Designing a minibinder against a RelE/ParE family toxin

A glutamate projects from a helix in the middle of this site, its negative charge set among leucines, alanines and aromatic rings. It belongs to the target, a type II toxin-antitoxin system RelE/ParE family toxin from Gammaproteobacteria. The binder has 66 residues and meets the site with its first and third helices. All structures and outcomes here are computed, so every effect on binding is a prediction rather than a measurement.

Target sequence: MRIFKTSHFSKWANKEGLSDETLLLAVSEIESGLVDADLGGNVYKKRVATNNRGKSGGSRTLLAYKAGNKAFFVYGFAKNARSNVTQIELKALKALAKELLIYSNKELVNAITYGEIVEVLQND

Starting binder: HMSKKSKEEREREEFQAFLAHLAILVLRRRGYLKASRKDKRLFEEEGVSGKKILEYFVKFMEEVNQ

Structure prediction before any mutation:
Amino acid sequence: MRIFKTSHFSKWANKEGLSDETLLLAVSEIESGLVDADLGGNVYKKRVATNNRGKSGGSRTLLAYKAGNKAFFVYGFAKNARSNVTQIELKALKALAKELLIYSNKELVNAITYGEIVEVLQND
Amino acid sequence: HMSKKSKEEREREEFQAFLAHLAILVLRRRGYLKASRKDKRLFEEEGVSGKKILEYFVKFMEEVNQ
């Protein structure tokens, strides 16, 4: 499983104290069908706790694309932010998911090199 | 002005701007933003709403995926 963050999500996650370990767990749970919403087209909502001293004091809702051996975290909503999507937003999310999930290894390397995405390291 | 954007309106505009930004990156990789100066100007102008960009992107991707 290869896991990526958009540059926007990566900056947001750092600011919110959301660790890569939490993202790894979230992907594992999505693989098991443990999602807060399946929006169709390989687009999922997943709620996670911040790493700010455990679960107390905050949860965040993440938008993730997941299919095959790839997952992308693209956006996150803070505890007090909206998390529902409109029809045009959902159509756009699905089109973006389809495009990102078919990236070749070379395209992924280029996207990382140009700072468009960041890969979550899995050094186990 | 008595009217201010609600918190919800601001949050929706921010989300739509993010999605528009990601859509532009996809269009660049497909080479479509290099195909016309008119299209490039449309996506690079500050006055173009994120919603407009998303509507264009969705329509375009539906046509390409046929």

Each design adds mutations to the current lead, initially the starting binder, and is compared with it.

1. Does F15L/Q16E show enhanced predicted affinity over the current lead? Result: No, greatly diminished. In the binder's first helix, Phe15 packs against target Leu63, Tyr75, Phe77, Val85 and Glu89; the smaller leucine keeps only Tyr75 and Glu89. Binder Gln16 hydrogen-bonds to target Glu89, whereas glutamate puts a like charge beside it. Lost packing and repulsion could both contribute.

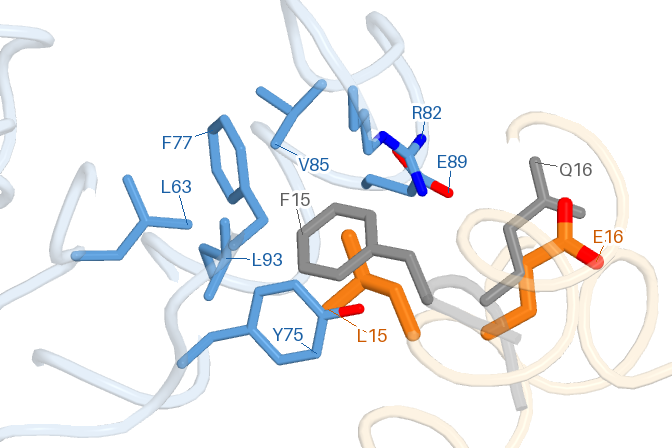
F15L/Q16E near target Tyr75, Phe77 and Glu89, with old side chains gray, new ones orange and target residues blue. The close-ups each come from a single predicted structure, whose polar contacts are dashed; the text goes by what most predictions agree on, which may be fewer bonds.

2. How does L54I/F57N rate as a modification to predicted binding? Result: Very harmful, most likely. In the third helix, binder Ile54 packs on target Ile88, which leucine only grazed. Binder Phe57, however, covered target Ala92, Ala95 and Leu96, and the small, polar asparagine finds no lasting contact. Uncovering that nonpolar patch is a plausible cost, though the mutations are not separated.

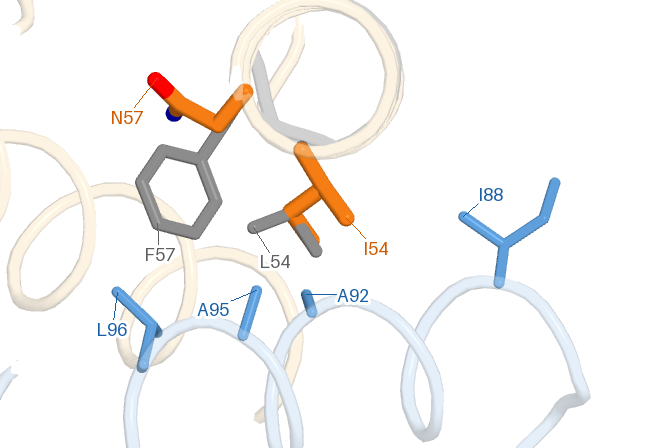
L54I/F57N with target Ile88, Ala92, Ala95 and Leu96.

3. Would L19K hurt how the binder sticks to the target? Result: Yes, it is predicted to hurt badly. Binder Leu19 rests against target Glu89 and Leu93. With lysine, the complex cannot be modeled reliably, so its new contacts are unknown. Despite the nearby glutamate, this position probably needs nonpolar packing more than a complementary charge.

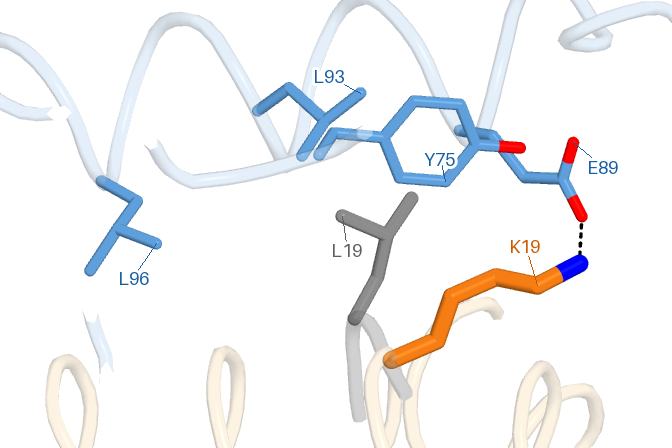
L19K with target Tyr75, Glu89, Leu93 and Leu96.

4. Is it true that F57I/E62I would leave binding unaffected? Result: No, predicted binding drops. Binder Ile57 merely brushes target Leu96, giving up the ring's packing along the target helix. Binder Ile62 loses glutamate's faint contact with target Lys91. Hydrophobicity alone may not suffice at position 57, where a broad ring seems better shaped to cover the alanines.

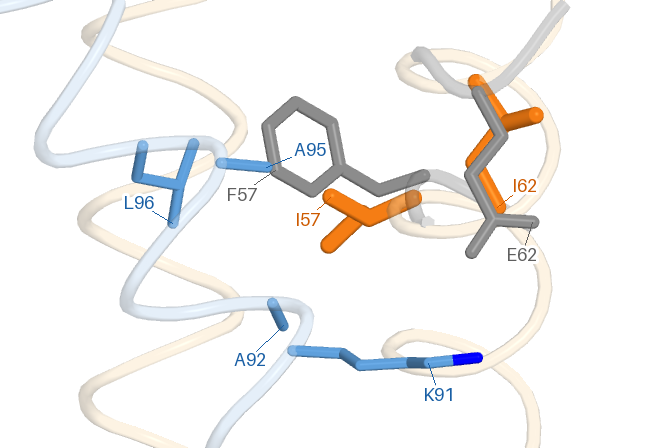
F57I/E62I with target Lys91, Ala92, Ala95 and Leu96.

5. What is the predicted binding outcome of L22A/M61E? Result: A large reduction. Binder Leu22 packs on target Leu96, and binder Met61 on target Ala95. The variant has no dependable modeled position on the target. Shortening one nonpolar side chain and charging another could weaken the grip of both helices, but their shares are unknown.

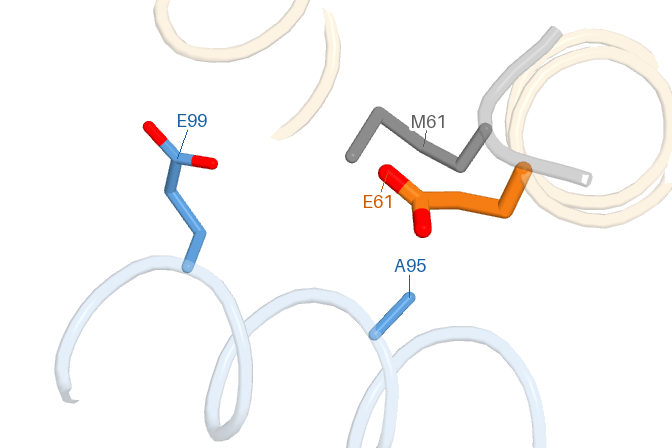
M61E with target Ala95 and Glu99.

6. Does F18A/L19D show enhanced predicted affinity over the current lead? Result: No, sharply diminished. Binder Phe18 lies against target His8, Val74 and Tyr75; alanine retains only His8. Binder Asp19 just skims its surroundings, including target Glu89 and Leu93, where leucine packed. The pair removes much nonpolar surface and brings an acid near another acid, both likely liabilities.

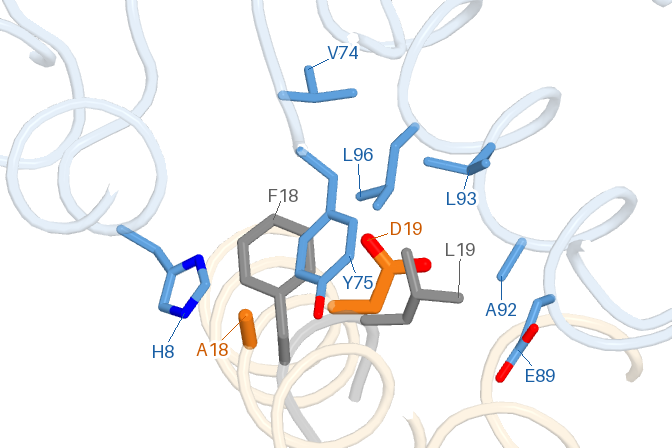
F18A/L19D with target His8, Val74, Tyr75, Glu89 and Leu93.

7. How does V58A rate for predicted binding? Result: Very harmful, most likely. Binder Val58 nestles among target Ile88, Lys91 and Ala92, while alanine scarcely reaches Ile88. Alanine generally suits a helix better than valine does, so the lost packing is the likelier explanation for this single mutation's cost.

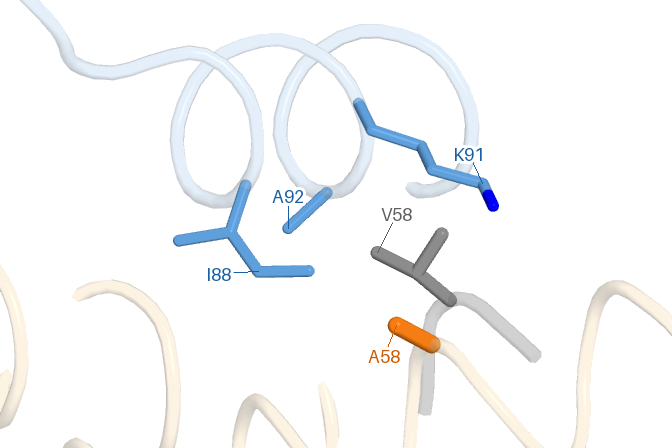
V58A with target Ile88, Lys91 and Ala92.

8. Would E11L hurt binding? Result: Yes, it is predicted to hurt. Binder Glu11 lies at the interface's edge, grazing target Ala81, and leucine finds no stable partner. Binder Glu8 gains a hydrogen bond to target Ser83. These contacts do not explain the decline.

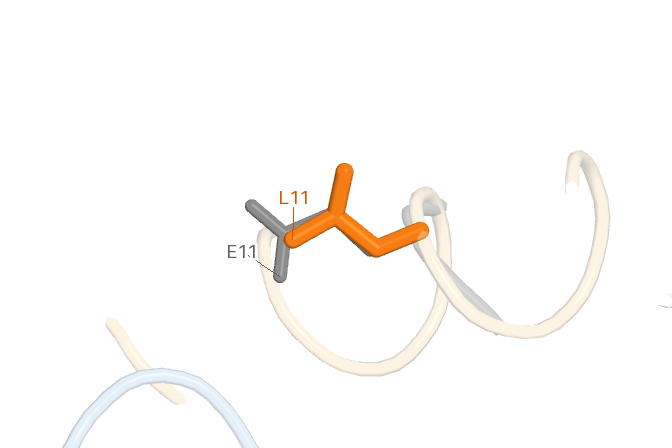
E11L with the earlier binder overlaid on the new pose and no target residue near enough to draw.

9. Is it true that R30H would leave binding unaffected? Result: No, predicted binding falls. Binder Arg30 forms a salt bridge with target Glu99. Histidine still packs against that glutamate and hydrogen-bonds to it, but is shorter and mostly uncharged. The full positive charge appears to be worth more here.

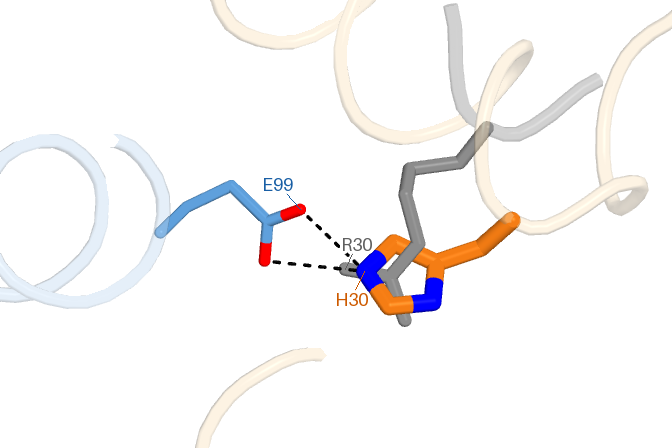
R30H with target Glu99.

10. What is the predicted binding outcome of L25Q? Result: A large improvement. Binder residue 25 packs on target Glu116 both before and after, and a polar amide plausibly suits that acidic neighbor better than leucine does. Elsewhere, binder Phe15 gains packing on target Leu62, binder Leu22 reaches target Thr6, and binder Tyr32 hydrogen-bonds to target Glu99, suggesting a wider adjustment of fit. L25Q is carried forward in the current lead.

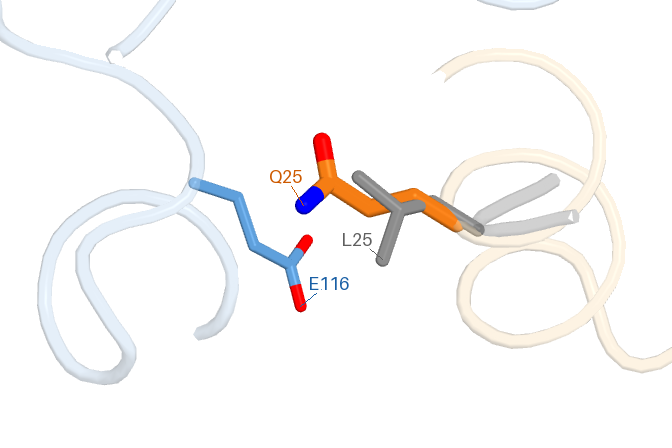
L25Q with target Glu116.

11. Does E8K/R29N show enhanced predicted affinity over the current lead? Result: No, comparable. Lysine at binder position 8 loses glutamate's salt bridge to target Arg82. Binder Asn29 gives up arginine's salt bridge to target Glu116 but hydrogen-bonds to target Tyr103, Asn110 and the backbone of Glu107. Gains may offset losses, or neither mutation may matter much. The pair is not kept.

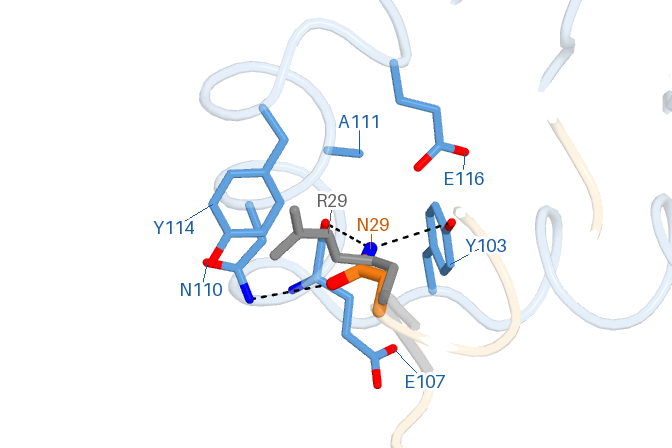
R29N with target Tyr103, Glu107, Asn110 and Glu116.

12. How does M2N rate for predicted binding? Result: Neutral, most likely. Binder position 2 lies in the N-terminal loop, where neither methionine nor asparagine has a persistent contact with the target. The current lead stands.

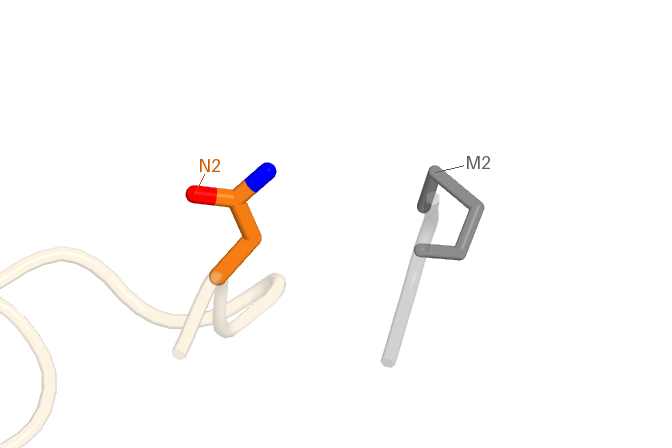
M2N with the earlier binder overlaid on the new pose and no target residue within drawing range.

13. Would F18W hurt binding? Result: Yes, it is predicted to hurt severely. Binder Trp18 packs on target Thr6 and His8 but loses phenylalanine's contacts with Val74 and Tyr75. Binder Phe15 also comes away from target Leu62 and Phe77. The larger ring probably fits poorly and shifts its neighbors. Together with the alanine variant, this suggests a space sized for phenylalanine.

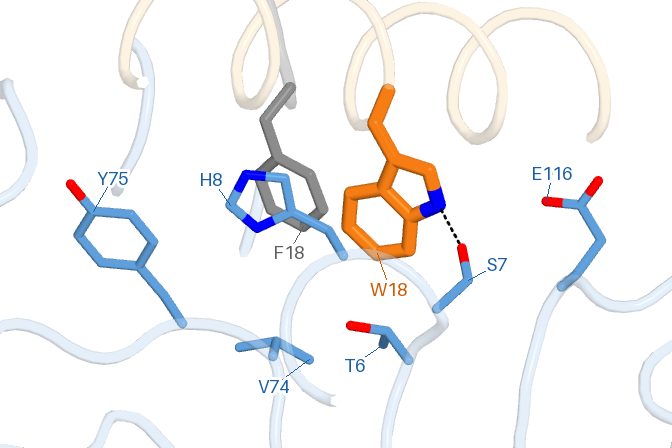
F18W with target Thr6, His8, Val74 and Tyr75.

14. Is it true that F15I/M61D would leave binding unaffected? Result: No, predicted binding drops steeply. Binder Ile15 keeps target Tyr75 and Phe77 but loses Leu62, Val85 and Glu89. Binder Asp61 gains a salt bridge to target Lys98, yet sits near the like charge of target Glu99, where methionine packed. Binder Tyr32 and Asn65 lose their hydrogen bonds to target Glu99 and Lys98, respectively. The new ion pair apparently cannot repay these losses.

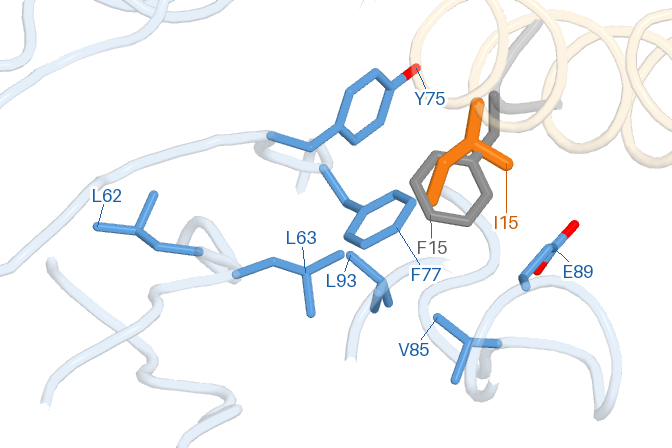
F15I with target Leu62, Tyr75, Phe77, Val85 and Glu89.

15. What is the predicted binding outcome of E55R/F57Q? Result: A large reduction. Binder Glu55 packed on target Ile88, and binder Phe57 on target Ala92, Ala95 and Leu96; neither replacement holds a contact. The salt bridge from binder Arg12 to target Glu89 also disappears. Every design lacking Phe57 fares worse, which points to the ring, although each carries a second mutation.

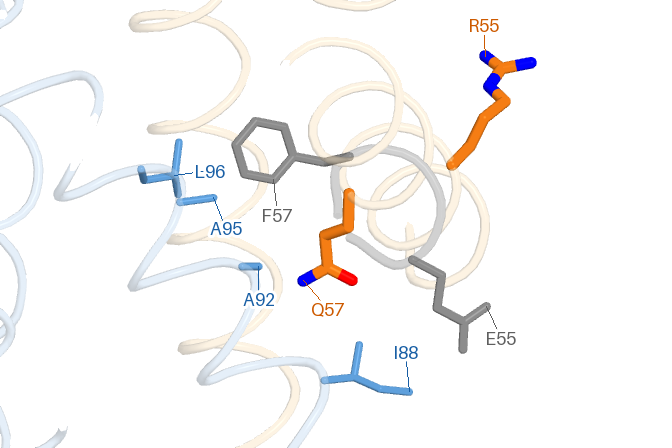
E55R/F57Q with target Ile88, Ala92, Ala95 and Leu96.

16. Does E14I/E55L show enhanced predicted affinity over the current lead? Result: No, much diminished. Binder position 14 trades a glancing contact with target Tyr75 for one with His8, and binder Leu55 packs on target Ile88 as glutamate did. These local changes explain little. The separation of binder Phe15 from target Leu62 and Phe77 hints at a disturbed fit.

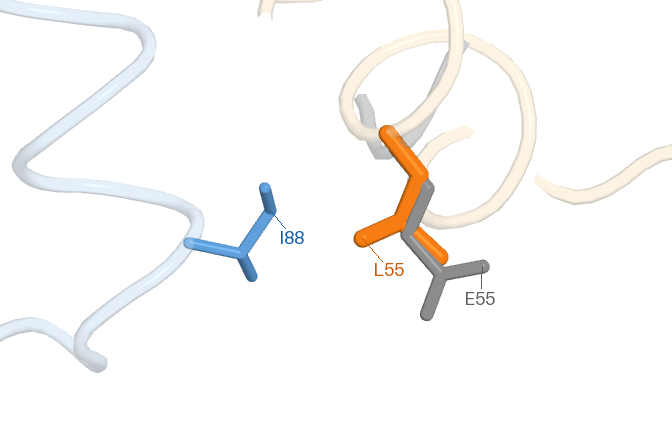
E55L with target Ile88.

17. How does R29N/D39L rate for predicted binding? Result: Beneficial, most likely. Binder Asn29 gives up the salt bridge to target Glu116 and hydrogen-bonds to target Tyr103. Position 39, in the binder's second helix, has no regular target contact as either residue. Binder Val26 gains packing on target Tyr103, and binder Leu54 on target Glu89 and Ala92, while binder Tyr32 leaves target Glu99. R29N brought no gain alongside E8K, so either E8K masked a benefit or D39L helps indirectly. Both mutations join L25Q in the current lead.

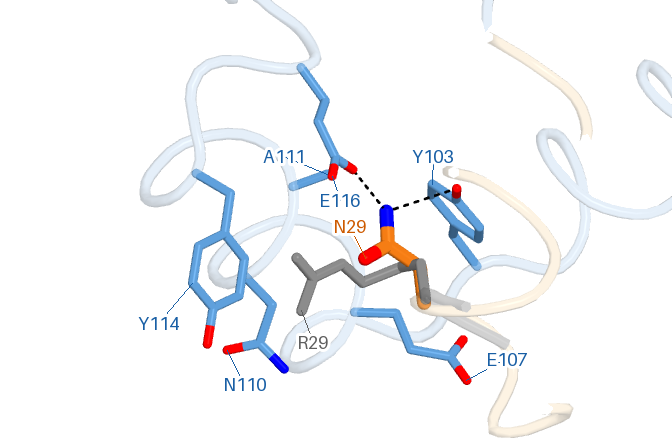
R29N with target Tyr103, Glu107, Asn110 and Glu116.

18. Would R12E hurt binding? Result: No, likely no real effect on predicted binding. Binder Arg12 packs on target Arg82 and Thr86 and forms a salt bridge with Glu89, but must tolerate Arg82's positive charge. Glutamate loses those contacts and faces a like charge at Glu89, while binder Glu11 gains a hydrogen bond to the backbone of target Arg82. With both charges nearby, neither sign may have an advantage. Arg12 stays.

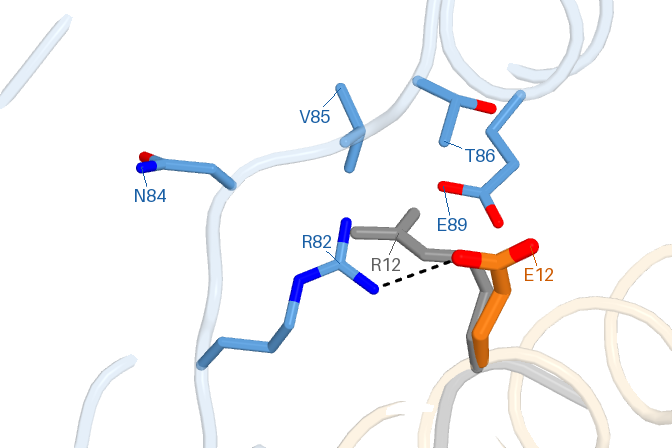
R12E with target Arg82, Thr86 and Glu89.

19. Is it true that V26M would leave binding unaffected? Result: Yes, predicted binding is essentially unchanged. Binder Met26 keeps valine's packing on target Leu96, Glu99 and Tyr103, losing only Leu100. Either nonpolar side chain seems adequate, and Val26 is retained.

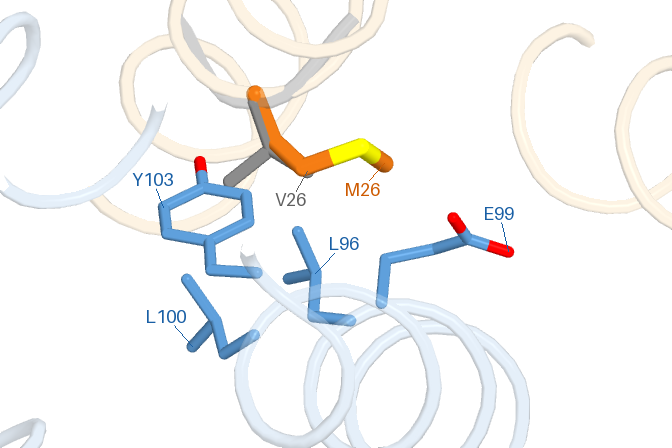
V26M with target Leu96, Glu99, Leu100 and Tyr103.

The best design overall is design 17, carrying L25Q/R29N/D39L. Its interface is modeled with confidence, and its predicted binding is far better than the starting binder's.

Final binder: HMSKKSKEEREREEFQAFLAHLAIQVLRNRGYLKASRKLKRLFEEEGVSGKKILEYFVKFMEEVNQ

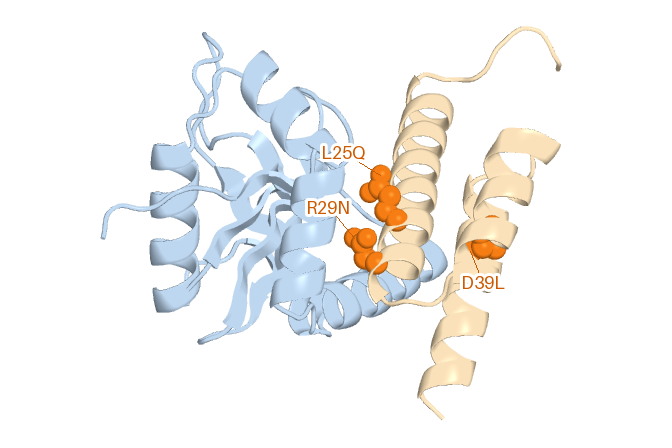
The whole final complex, with the target pale blue, the binder pale orange and side chains that differ from the start as orange spheres.

The predictions favor a closely fitted nonpolar core. On the binder's first helix, that means phenylalanines at 15 and 18 around target Tyr75, and leucines at 19 and 22 against target Leu93 and Leu96. On the third, it means Phe57, Val58 and Met61 along the target helix from Ile88 to Glu99. The evidence is most direct at binder positions 18, 19 and 58, which were mutated alone; the rest comes from pairs.

Around that core, the predictions favor polar side chains matched to their neighbors: binder Gln25 beside target Glu116, binder Arg30 opposite target Glu99 and, less certainly, binder Gln16 at target Glu89 and binder Asn29 at target Tyr103. Binder position 12 tolerates either charge, and 26 accepts valine or methionine. The predictions weigh against shrinking or charging core residues, enlarging binder Phe18, placing acids at binder positions 16, 19 or 61, and making the binder's peripheral glutamates at 11, 14 and 55 hydrophobic.